Biochemist: The target is a J517_1871 family lipoprotein from Acinetobacter baumannii.

Target sequence: TTTDLSGFWTGNNGPYGVTYSFNKDGTGLMCSSWNGKDSLEKLKIHGDEIILQSGLKQTIKSKTETKLELNVKYYGGGSYQYSPDPKLINASPYCEKALRN

Starting minibinder: QSLEEQLIEIANKSPKLKDSAEYVRSQLKEIIKNEKTATEEDIDKKRDSLNWRAIMLEPQKDKYSPKDRKLMKKLIKIIMKIFKFLKKIKASN

This is the structural model for those sequences.
């Protein structure tokens, strides 16, 4: 694809606030936070896959300037949507702090 | 033993899993309450939400005691049963 993902993208995966940080070189971070259950993982993008340091794989289903849609196949499967959040306004408090530092 | 009773039991037995079990229980109650009126979108959103709950339990498995890991696996099995129920509702409209 030709869409540049670099920057911050925020959405909600159930009760979790989830924010991705993508670097131009294909590396980045995923932050997931809910009620003290916080996670910050390194990631890399390879083709249409996002691979977390834990080994979790997510597939980029679609990406535009305003929307990122990721699929996972684990368990019952899921589809999750994220929007650009360059100022981290929609990020959870934990993720805003973790991703600014 | 009903799924709700099993979720209450997990919440009582495991401080680490309490919030997760309570969340799954709250979602199950909403699914049952709205069973006849749920749209396909409503059902898909419930599946996606519960699925992320299951996924987020996996990375922390090394931090769980043997007791908590057993309860975590039970919680994931309950979530999978809820997925079967959601598929049934989706088929019925």

All structures and binding changes here are computed predictions, not measurements.

What does Asp48Ser/Gln60Phe do in the binder's third helix?

Structural biologist: It ranks better and becomes the parent sequence. Like the aspartate, Ser48 rests against target Gly78 and Tyr80 and hydrogen-bonds to Tyr80 and the Ser79 backbone, though it no longer packs against Ser79. Position 60 only grazes target Asp38 before and after, so the contacts don't explain the gain.

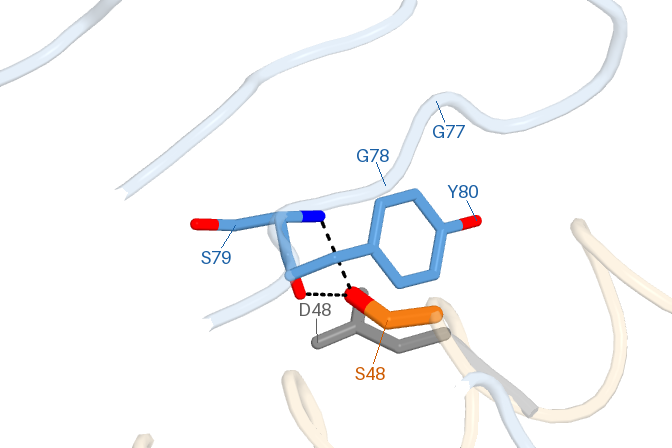
Asp48Ser beside target Gly77 to Tyr80, with the old side chain gray, the new one orange and target residues blue. Each close-up shows one of several predicted models, with close polar atoms joined by dashes; the description keeps to bonds found in a majority of the models.

Biochemist: How does Asn51Ser fare, one turn along that helix?

Structural biologist: The calculation strongly disfavors it. Asn51 lies against the target's Tyr74 to Gly77 loop, hydrogen-bonding to the backbone of Tyr74, Gly76 and Gly77. Serine bonds to the Tyr74 and Tyr75 backbone but loses the glycines, and binder Ser48 and Glu58 lose some packing. Serine may be too small for this space, and Asn51 stays.

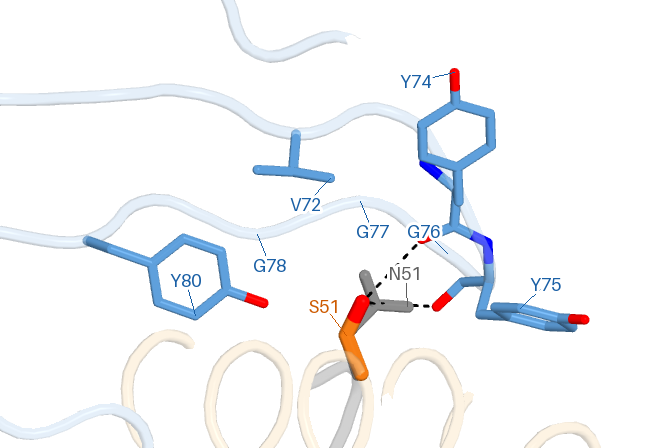
Asn51Ser with target Val72, Tyr74 to Gly78, and Tyr80.

Biochemist: And Arg47Gln, also in helix 3?

Structural biologist: It ranks far worse. Arg47 hydrogen-bonds to the backbone of target Gly76 and Gly77, whereas the mutant cannot be placed reliably on the target. This parent sequence may depend on arginine's long reach to that loop.

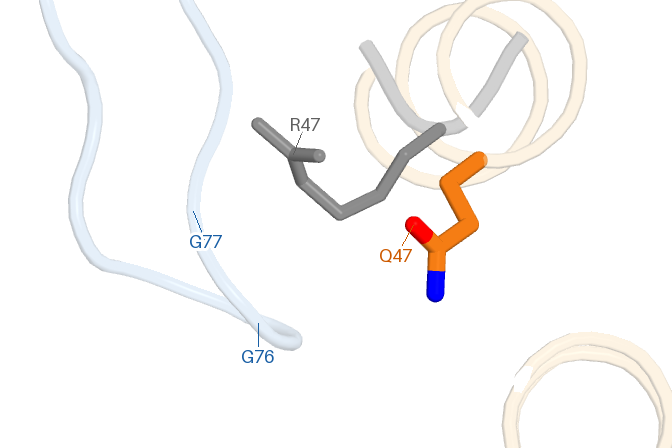
Arg47Gln near target Gly76 and Gly77.

Biochemist: What about Asp19Trp/Tyr23Phe/Arg47Glu/Phe83Gln?

Structural biologist: That is predicted to be very damaging, and no dependable binding arrangement emerges. In helix 2, Asp19 normally forms a salt bridge with target Lys37 and a hydrogen bond to Asn35, while Tyr23 covers Gly14, Pro15 and Trp34. Binder Arg47 and Phe83 both meet target Gly76. With both flanks of the interface altered, no single mutation can be blamed.

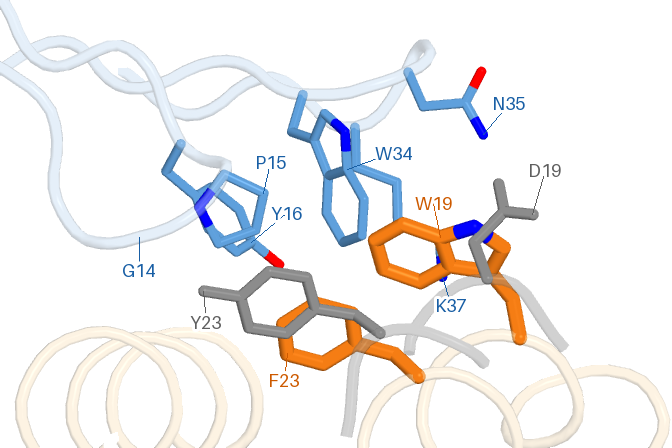
Asp19Trp/Tyr23Phe with target Pro15, Trp34, Asn35 and Lys37.

Biochemist: What happens with Ser48Trp/Trp52Ile/Ile55Trp/Met80Leu?

Structural biologist: It ranks much worse, and its placement is uncertain. Binder Trp52 sits among target Asn13, Tyr16, Val18, Met30 and Tyr80 and hydrogen-bonds to Ser32. Ile55 meets target Leu56, Val72, Tyr74 and Tyr75, the last also touched by binder Met80. Shrinking the central residue while enlarging its neighbors plausibly spoils the fit.

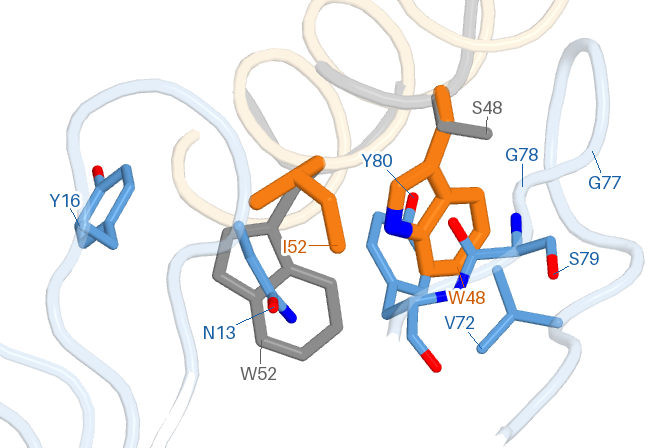
Trp52Ile/Ser48Trp overlaid on the parent pose, with target Asn13, Tyr16, Ser79 and Tyr80.

Biochemist: And Tyr23Gln by itself?

Structural biologist: It is heavily disfavored, leaving no trustworthy pose. The tyrosine lies over target Gly14, Pro15 and Trp34. Proline and tryptophan make good partners for an aromatic face, which a flexible, polar glutamine probably cannot replace.

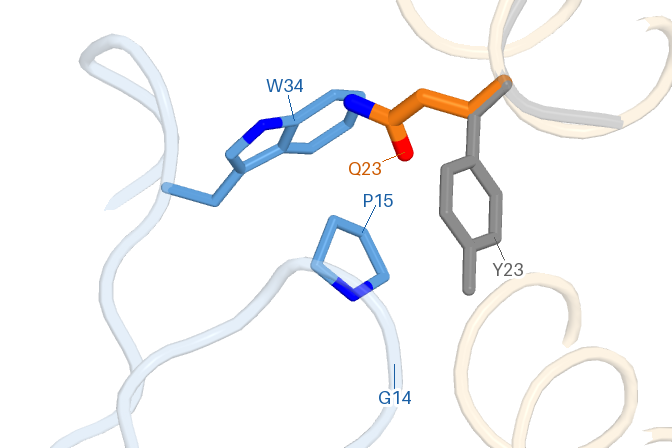
Tyr23Gln overlaid on the parent pose, with target Gly14, Pro15 and Trp34.

Biochemist: How does Tyr23Ser/Ser49Tyr/Trp52Leu/Arg53Trp compare?

Structural biologist: It ranks far below the parent sequence, with no reliable new contacts to inspect. The binder gives up its rings at 23 and 52, along with Arg53, which hydrogen-bonds to target Tyr16 and leans on Trp34. A bulky tyrosine also arrives where Ser49 just brushes target Gly14 and Pro15. Any of these could contribute.

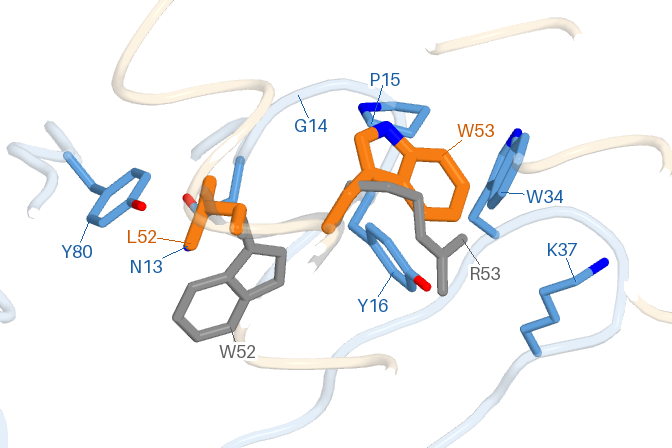
Trp52Leu/Arg53Trp overlaid on the parent pose, with target Pro15, Tyr16, Trp34 and Tyr80.

Biochemist: What is predicted for Ser48Pro/Asn51Ile/Ala54Lys/Ile55Phe?

Structural biologist: It is predicted to be severely damaging, and the docking is unresolved. The original residues all face the target's Val72 to Tyr80 stretch. Proline may distort helix 3, isoleucine cannot make asparagine's side-chain hydrogen bonds, and lysine and phenylalanine add bulk near target Tyr75. Their effects can't be separated.

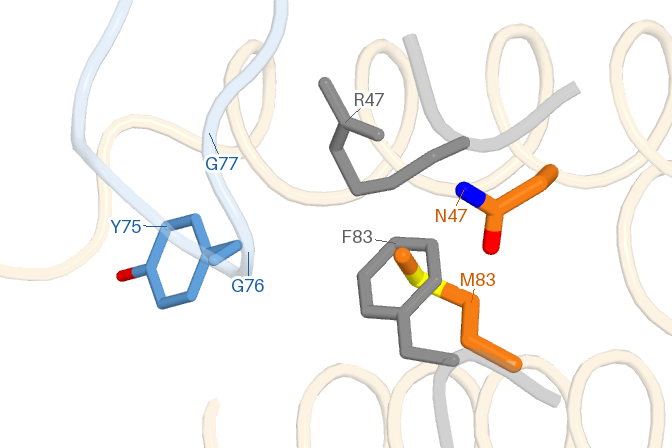
Arg47Asn/Phe83Met with target Tyr75, Gly76 and Gly77.

Biochemist: And Trp52Phe/Met80Phe?

Structural biologist: The calculation strongly disfavors the pair and finds no convincing pose. Phenylalanine at 52 is still aromatic, but it is smaller and lacks the ring NH to bond with target Ser32. That is a plausible cause, although replacing binder Met80 beside target Tyr75 could also matter.

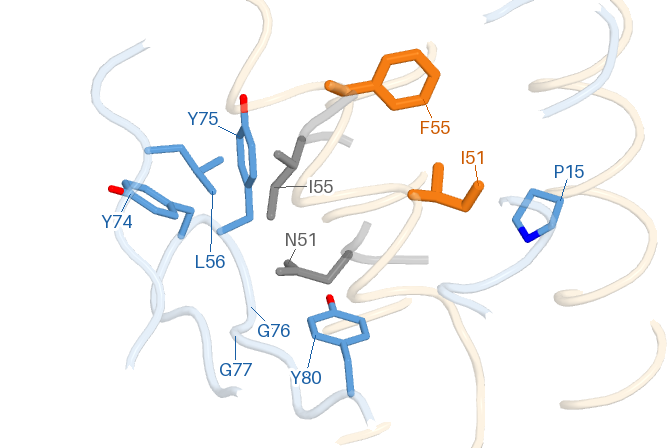
Asn51Ile/Ile55Phe from the preceding design, overlaid on the parent pose, with target Leu56, Tyr74 and Tyr75.



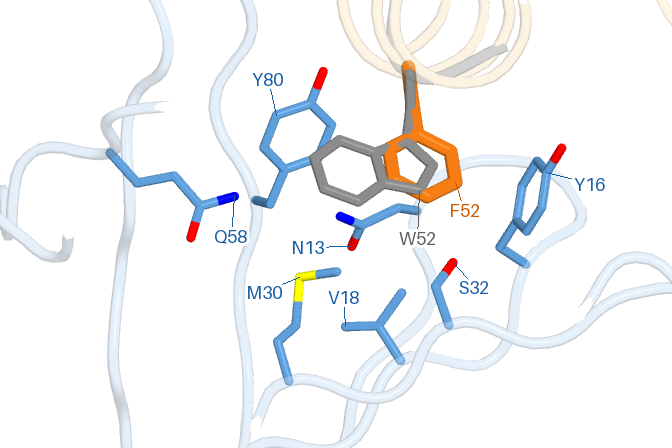
Trp52Phe overlaid on the parent pose, with target Tyr16, Val18, Met30, Ser32 and Tyr80.

Biochemist: Just before those two designs comes Arg47Asn/Phe83Met, on the same parent sequence. How does it rank?

Structural biologist: Far worse. The short Asn47 loses arginine's bonds to target Gly76 and Gly77, and Met83 only skims target Tyr75, whereas Phe83 rests on Gly76. The binder shifts, and its Ser48 loses packing and the bond to target Ser79.

Biochemist: What does Ser49Asp do?

Structural biologist: It is predicted to be advantageous and joins the parent sequence. Serine hardly reaches target Gly14 and Pro15, but aspartate sits against Gly14 and hydrogen-bonds to its backbone. Glycine leaves its backbone accessible to a carboxylate, and that new bond apparently outweighs binder Ile55 losing touch with target Tyr74.

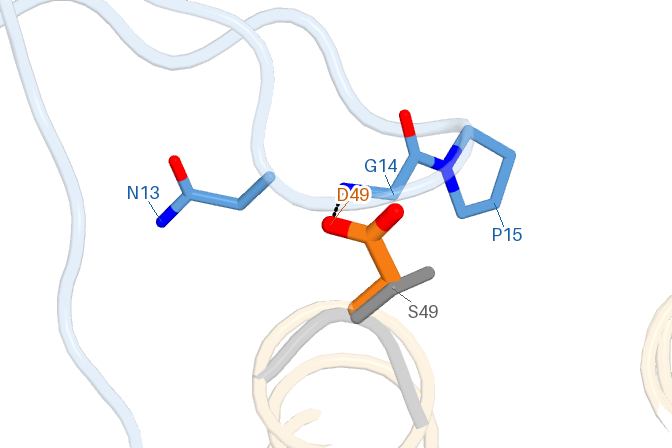
Ser49Asp with target Asn13, Gly14 and Pro15.

Biochemist: And Tyr23Trp/Arg53Met/Ile55Tyr/Pro59Leu?

Structural biologist: This design ranks far better, and all four mutations are carried forward. Trp23 adds target Gly14 to its contacts with Pro15 and Trp34. Met53 gives up arginine's hydrogen bond to target Tyr16 but nestles among Pro15, Tyr16 and Trp34. Tyr55 exchanges target Val72 and Tyr75 for Leu56 and hydrogen bonds to Glu41 and Ser54. Leu59 reaches target Glu41, where proline has no lasting contact, and binder Met56 and Phe60 gain packing too. Removing a helical proline may help, but no mutation is isolated.

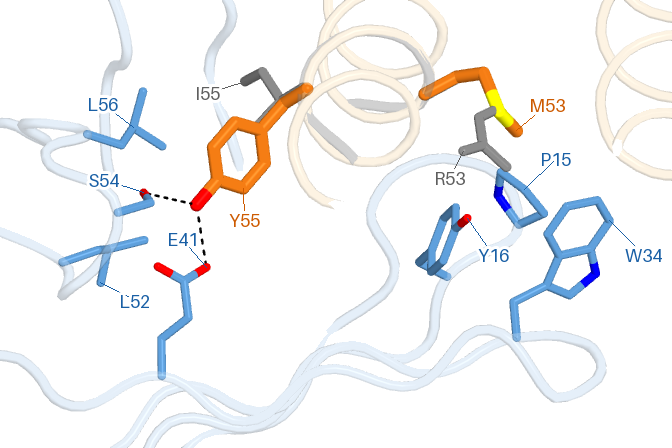
Ile55Tyr/Arg53Met with target Pro15, Tyr16, Trp34, Glu41, Ser54 and Leu56.

Biochemist: How about Tyr55His/Glu58Lys/Ile76Val/Met80Leu?

Structural biologist: It is predicted to be tolerated, without displacing the parent sequence. His55 keeps target Leu56 and hydrogen-bonds to Tyr74 instead of Glu41 and Ser54. Lys58 lies against target Tyr75 in place of glutamate's hydrogen bond, while Val76 and Leu80 in helix 4 make no persistent contact. The new interactions may offset the lost ones.

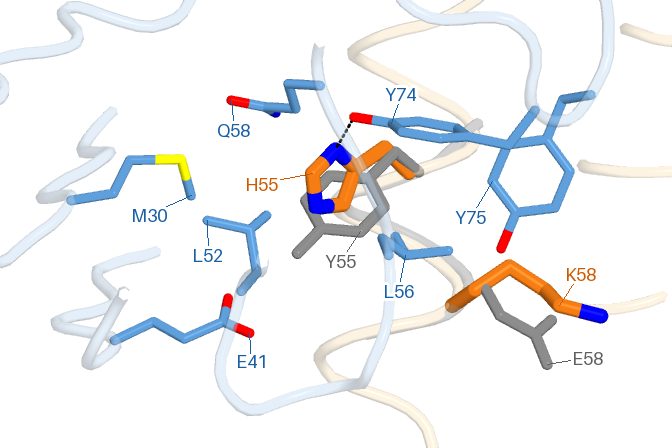
Tyr55His/Glu58Lys with target Glu41, Leu56, Tyr74 and Tyr75.

Biochemist: What comes of Asn51Pro/Met53Ser/Tyr55Glu/Phe83Tyr?

Structural biologist: It ranks much worse. Pro51 touches target Tyr75 and Gly77 without asparagine's hydrogen bonds and may strain the helix. Ser53 scarcely reaches the rings that methionine covers, and Glu55 lies against target Tyr74 and Tyr75 with no bonds to Glu41 or Ser54. Binder Trp52 also loses its bond to target Ser32. A new bond from Tyr83 to the target Gly76 backbone evidently cannot compensate.

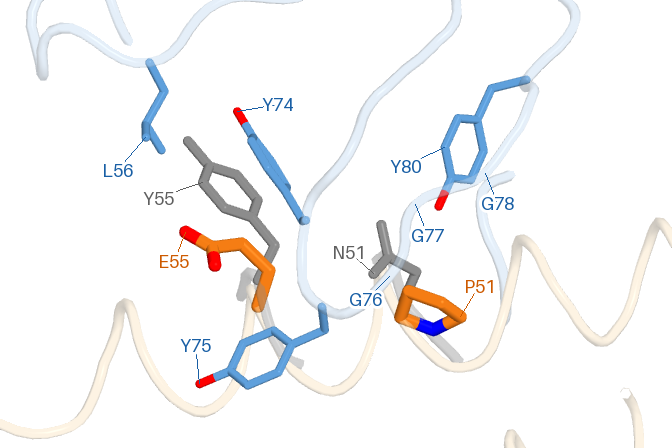
Asn51Pro/Tyr55Glu with target Leu56, Tyr74 to Gly78, and Tyr80.

Biochemist: And Ser20Pro/Asn51Leu/Ala54Asn/Ile76Thr?

Structural biologist: The ranking is essentially unchanged, so the parent sequence stays. Leu51 replaces hydrogen bonding with packing against target Val72, Tyr74, Tyr75 and Gly77, and Pro20 settles against target Trp34 and Lys37. Asn54 and Thr76 are out of contact, and binder Asp19 loses its salt bridge. Added nonpolar contact may balance the polar losses.

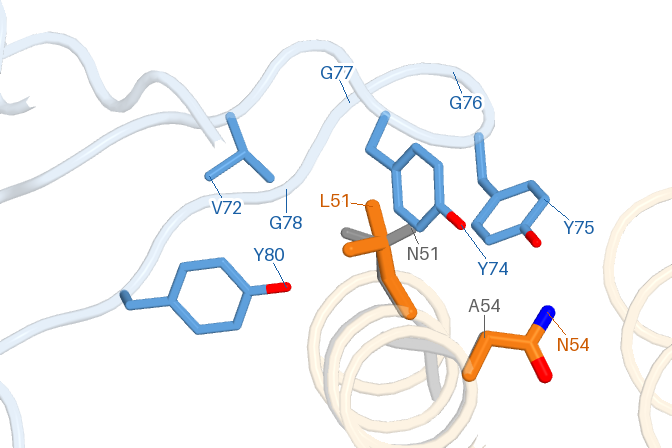
Asn51Leu/Ala54Asn with target Val72, Tyr74 to Gly78, and Tyr80.

Biochemist: Where does Arg47Gln/Tyr55Asn/Leu59Phe/Ile76Val land?

Structural biologist: It ranks about level and is not kept. Gln47 hydrogen-bonds to the backbone of target Gly76 and Gly77. Asn55 loses tyrosine's bonds but touches target Tyr74 and Tyr75, Phe59 meets target Ser39 rather than Glu41, and Val76 stays clear. Arg47Gln alone is strongly disfavored in the earlier parent sequence, so its cost seems to depend on the surrounding interface.

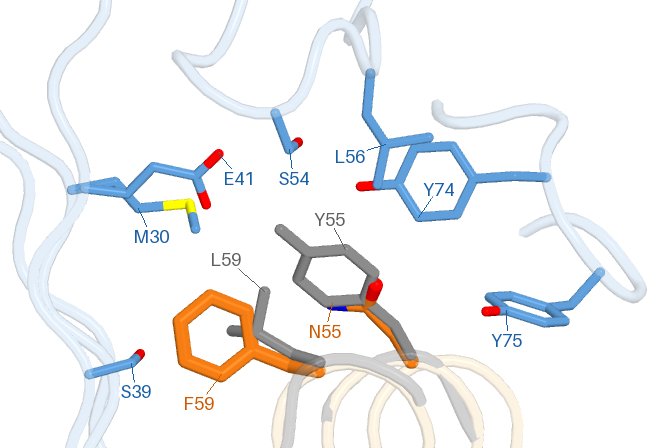
Tyr55Asn/Leu59Phe with target Ser39, Glu41, Ser54, Tyr74 and Tyr75.

Biochemist: What about Glu58Ile/Phe83Tyr?

Structural biologist: The calculation finds it neutral, and the parent sequence stands. Ile58 packs against target Tyr75 where glutamate hydrogen-bonds to it, and Tyr83 keeps target Gly76 while leaving Tyr75. A tyrosine offers both a hydroxyl and a ring, which may explain why either partner serves at 58.

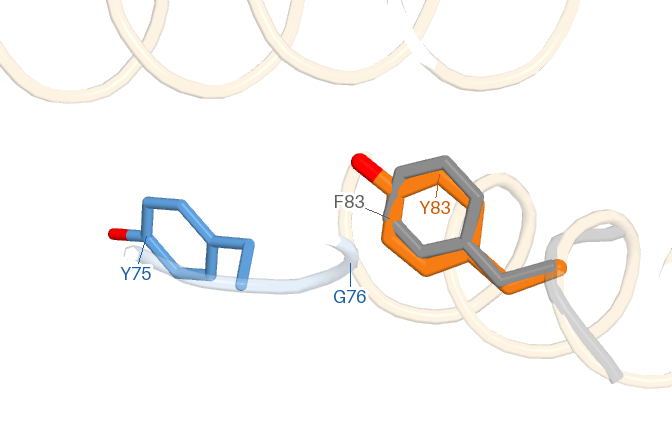
Phe83Tyr with target Tyr75 and Gly76.

Biochemist: And Ser48Gly/Asp49Ser/Tyr55Ile/Leu59Ala?

Structural biologist: That is predicted to be highly damaging. The hydrogen bonds from binder positions 48, 49 and 55 disappear, and the binder adopts a different pose, with Ile55 and Ala59 against target Trp34. Those polar contacts may together hold helix 3 in register, and glycine could also loosen the helix.

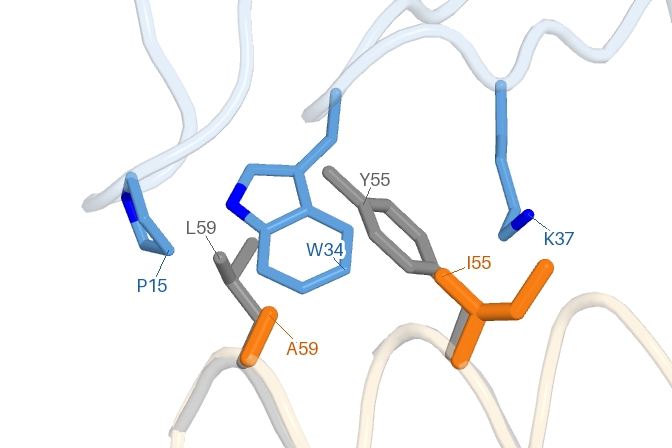
Tyr55Ile/Leu59Ala with the parent binder overlaid on the new pose, beside target Pro15, Trp34 and Lys37.

Biochemist: What does Asn51Trp do?

Structural biologist: It is predicted to be tolerated, with no gain to carry forward. Tryptophan spreads over target Leu56, Val72, Tyr74, Gly76 and Gly77 and bonds to the Tyr75 backbone. Asparagine's hydrogen bonds go, as do the contacts of binder Ala54 and Glu58 with target Tyr75. Broader packing seems to make up the difference.

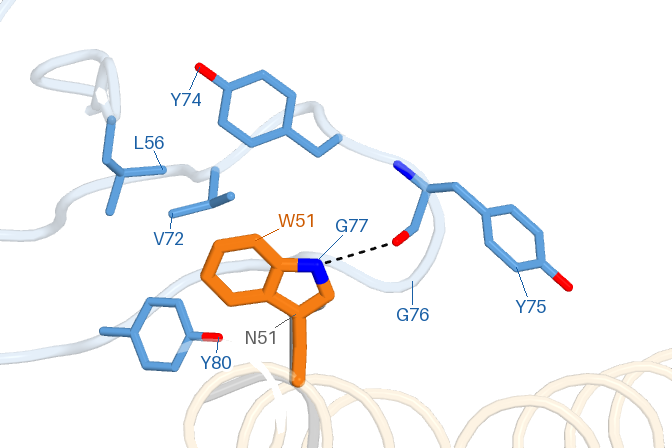
Asn51Trp with target Leu56, Val72, Tyr74 to Gly77, and Tyr80.

Biochemist: Which design is best overall?

Structural biologist: The one carrying Tyr23Trp/Asp48Ser/Ser49Asp/Arg53Met/Ile55Tyr/Pro59Leu/Gln60Phe. It ranks far better than the start, and its interface is predicted with confidence.

Final sequence: QSLEEQLIEIANKSPKLKDSAEWVRSQLKEIIKNEKTATEEDIDKKRSDLNWMAYMLELFKDKYSPKDRKLMKKLIKIIMKIFKFLKKIKASN

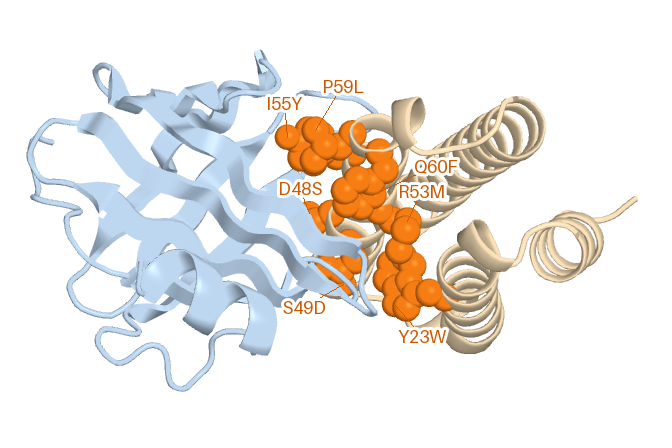
The final complex, with the target pale blue, the binder pale orange and the changed side chains as orange spheres.

Biochemist: So what does this target want from a binder?

Structural biologist: The predictions favor a helix centered on Trp52, set among target Tyr16, Val18, Met30 and Tyr80. Beside it, they favor an aromatic residue at 23 and methionine at 53 over target Pro15 and Trp34, with Asp19 paired to target Lys37. Binder Arg47, Ser48, Asp49 and Asn51 hydrogen-bond to exposed target backbone, though leucine or tryptophan can serve at 51. Tyr55, Leu59 and Phe60 extend the interface toward target Asp38, Glu41 and Ser54, but their individual shares are unknown, and positions 55, 58, 59, 76, 80 and 83 accept some substitutions.

The calculation disfavors serine at 51 and glutamine at 23, and shortening Arg47 is risky depending on context. It also disfavors combinations that shrink Trp52 or put proline or glycine into the contact face of helix 3.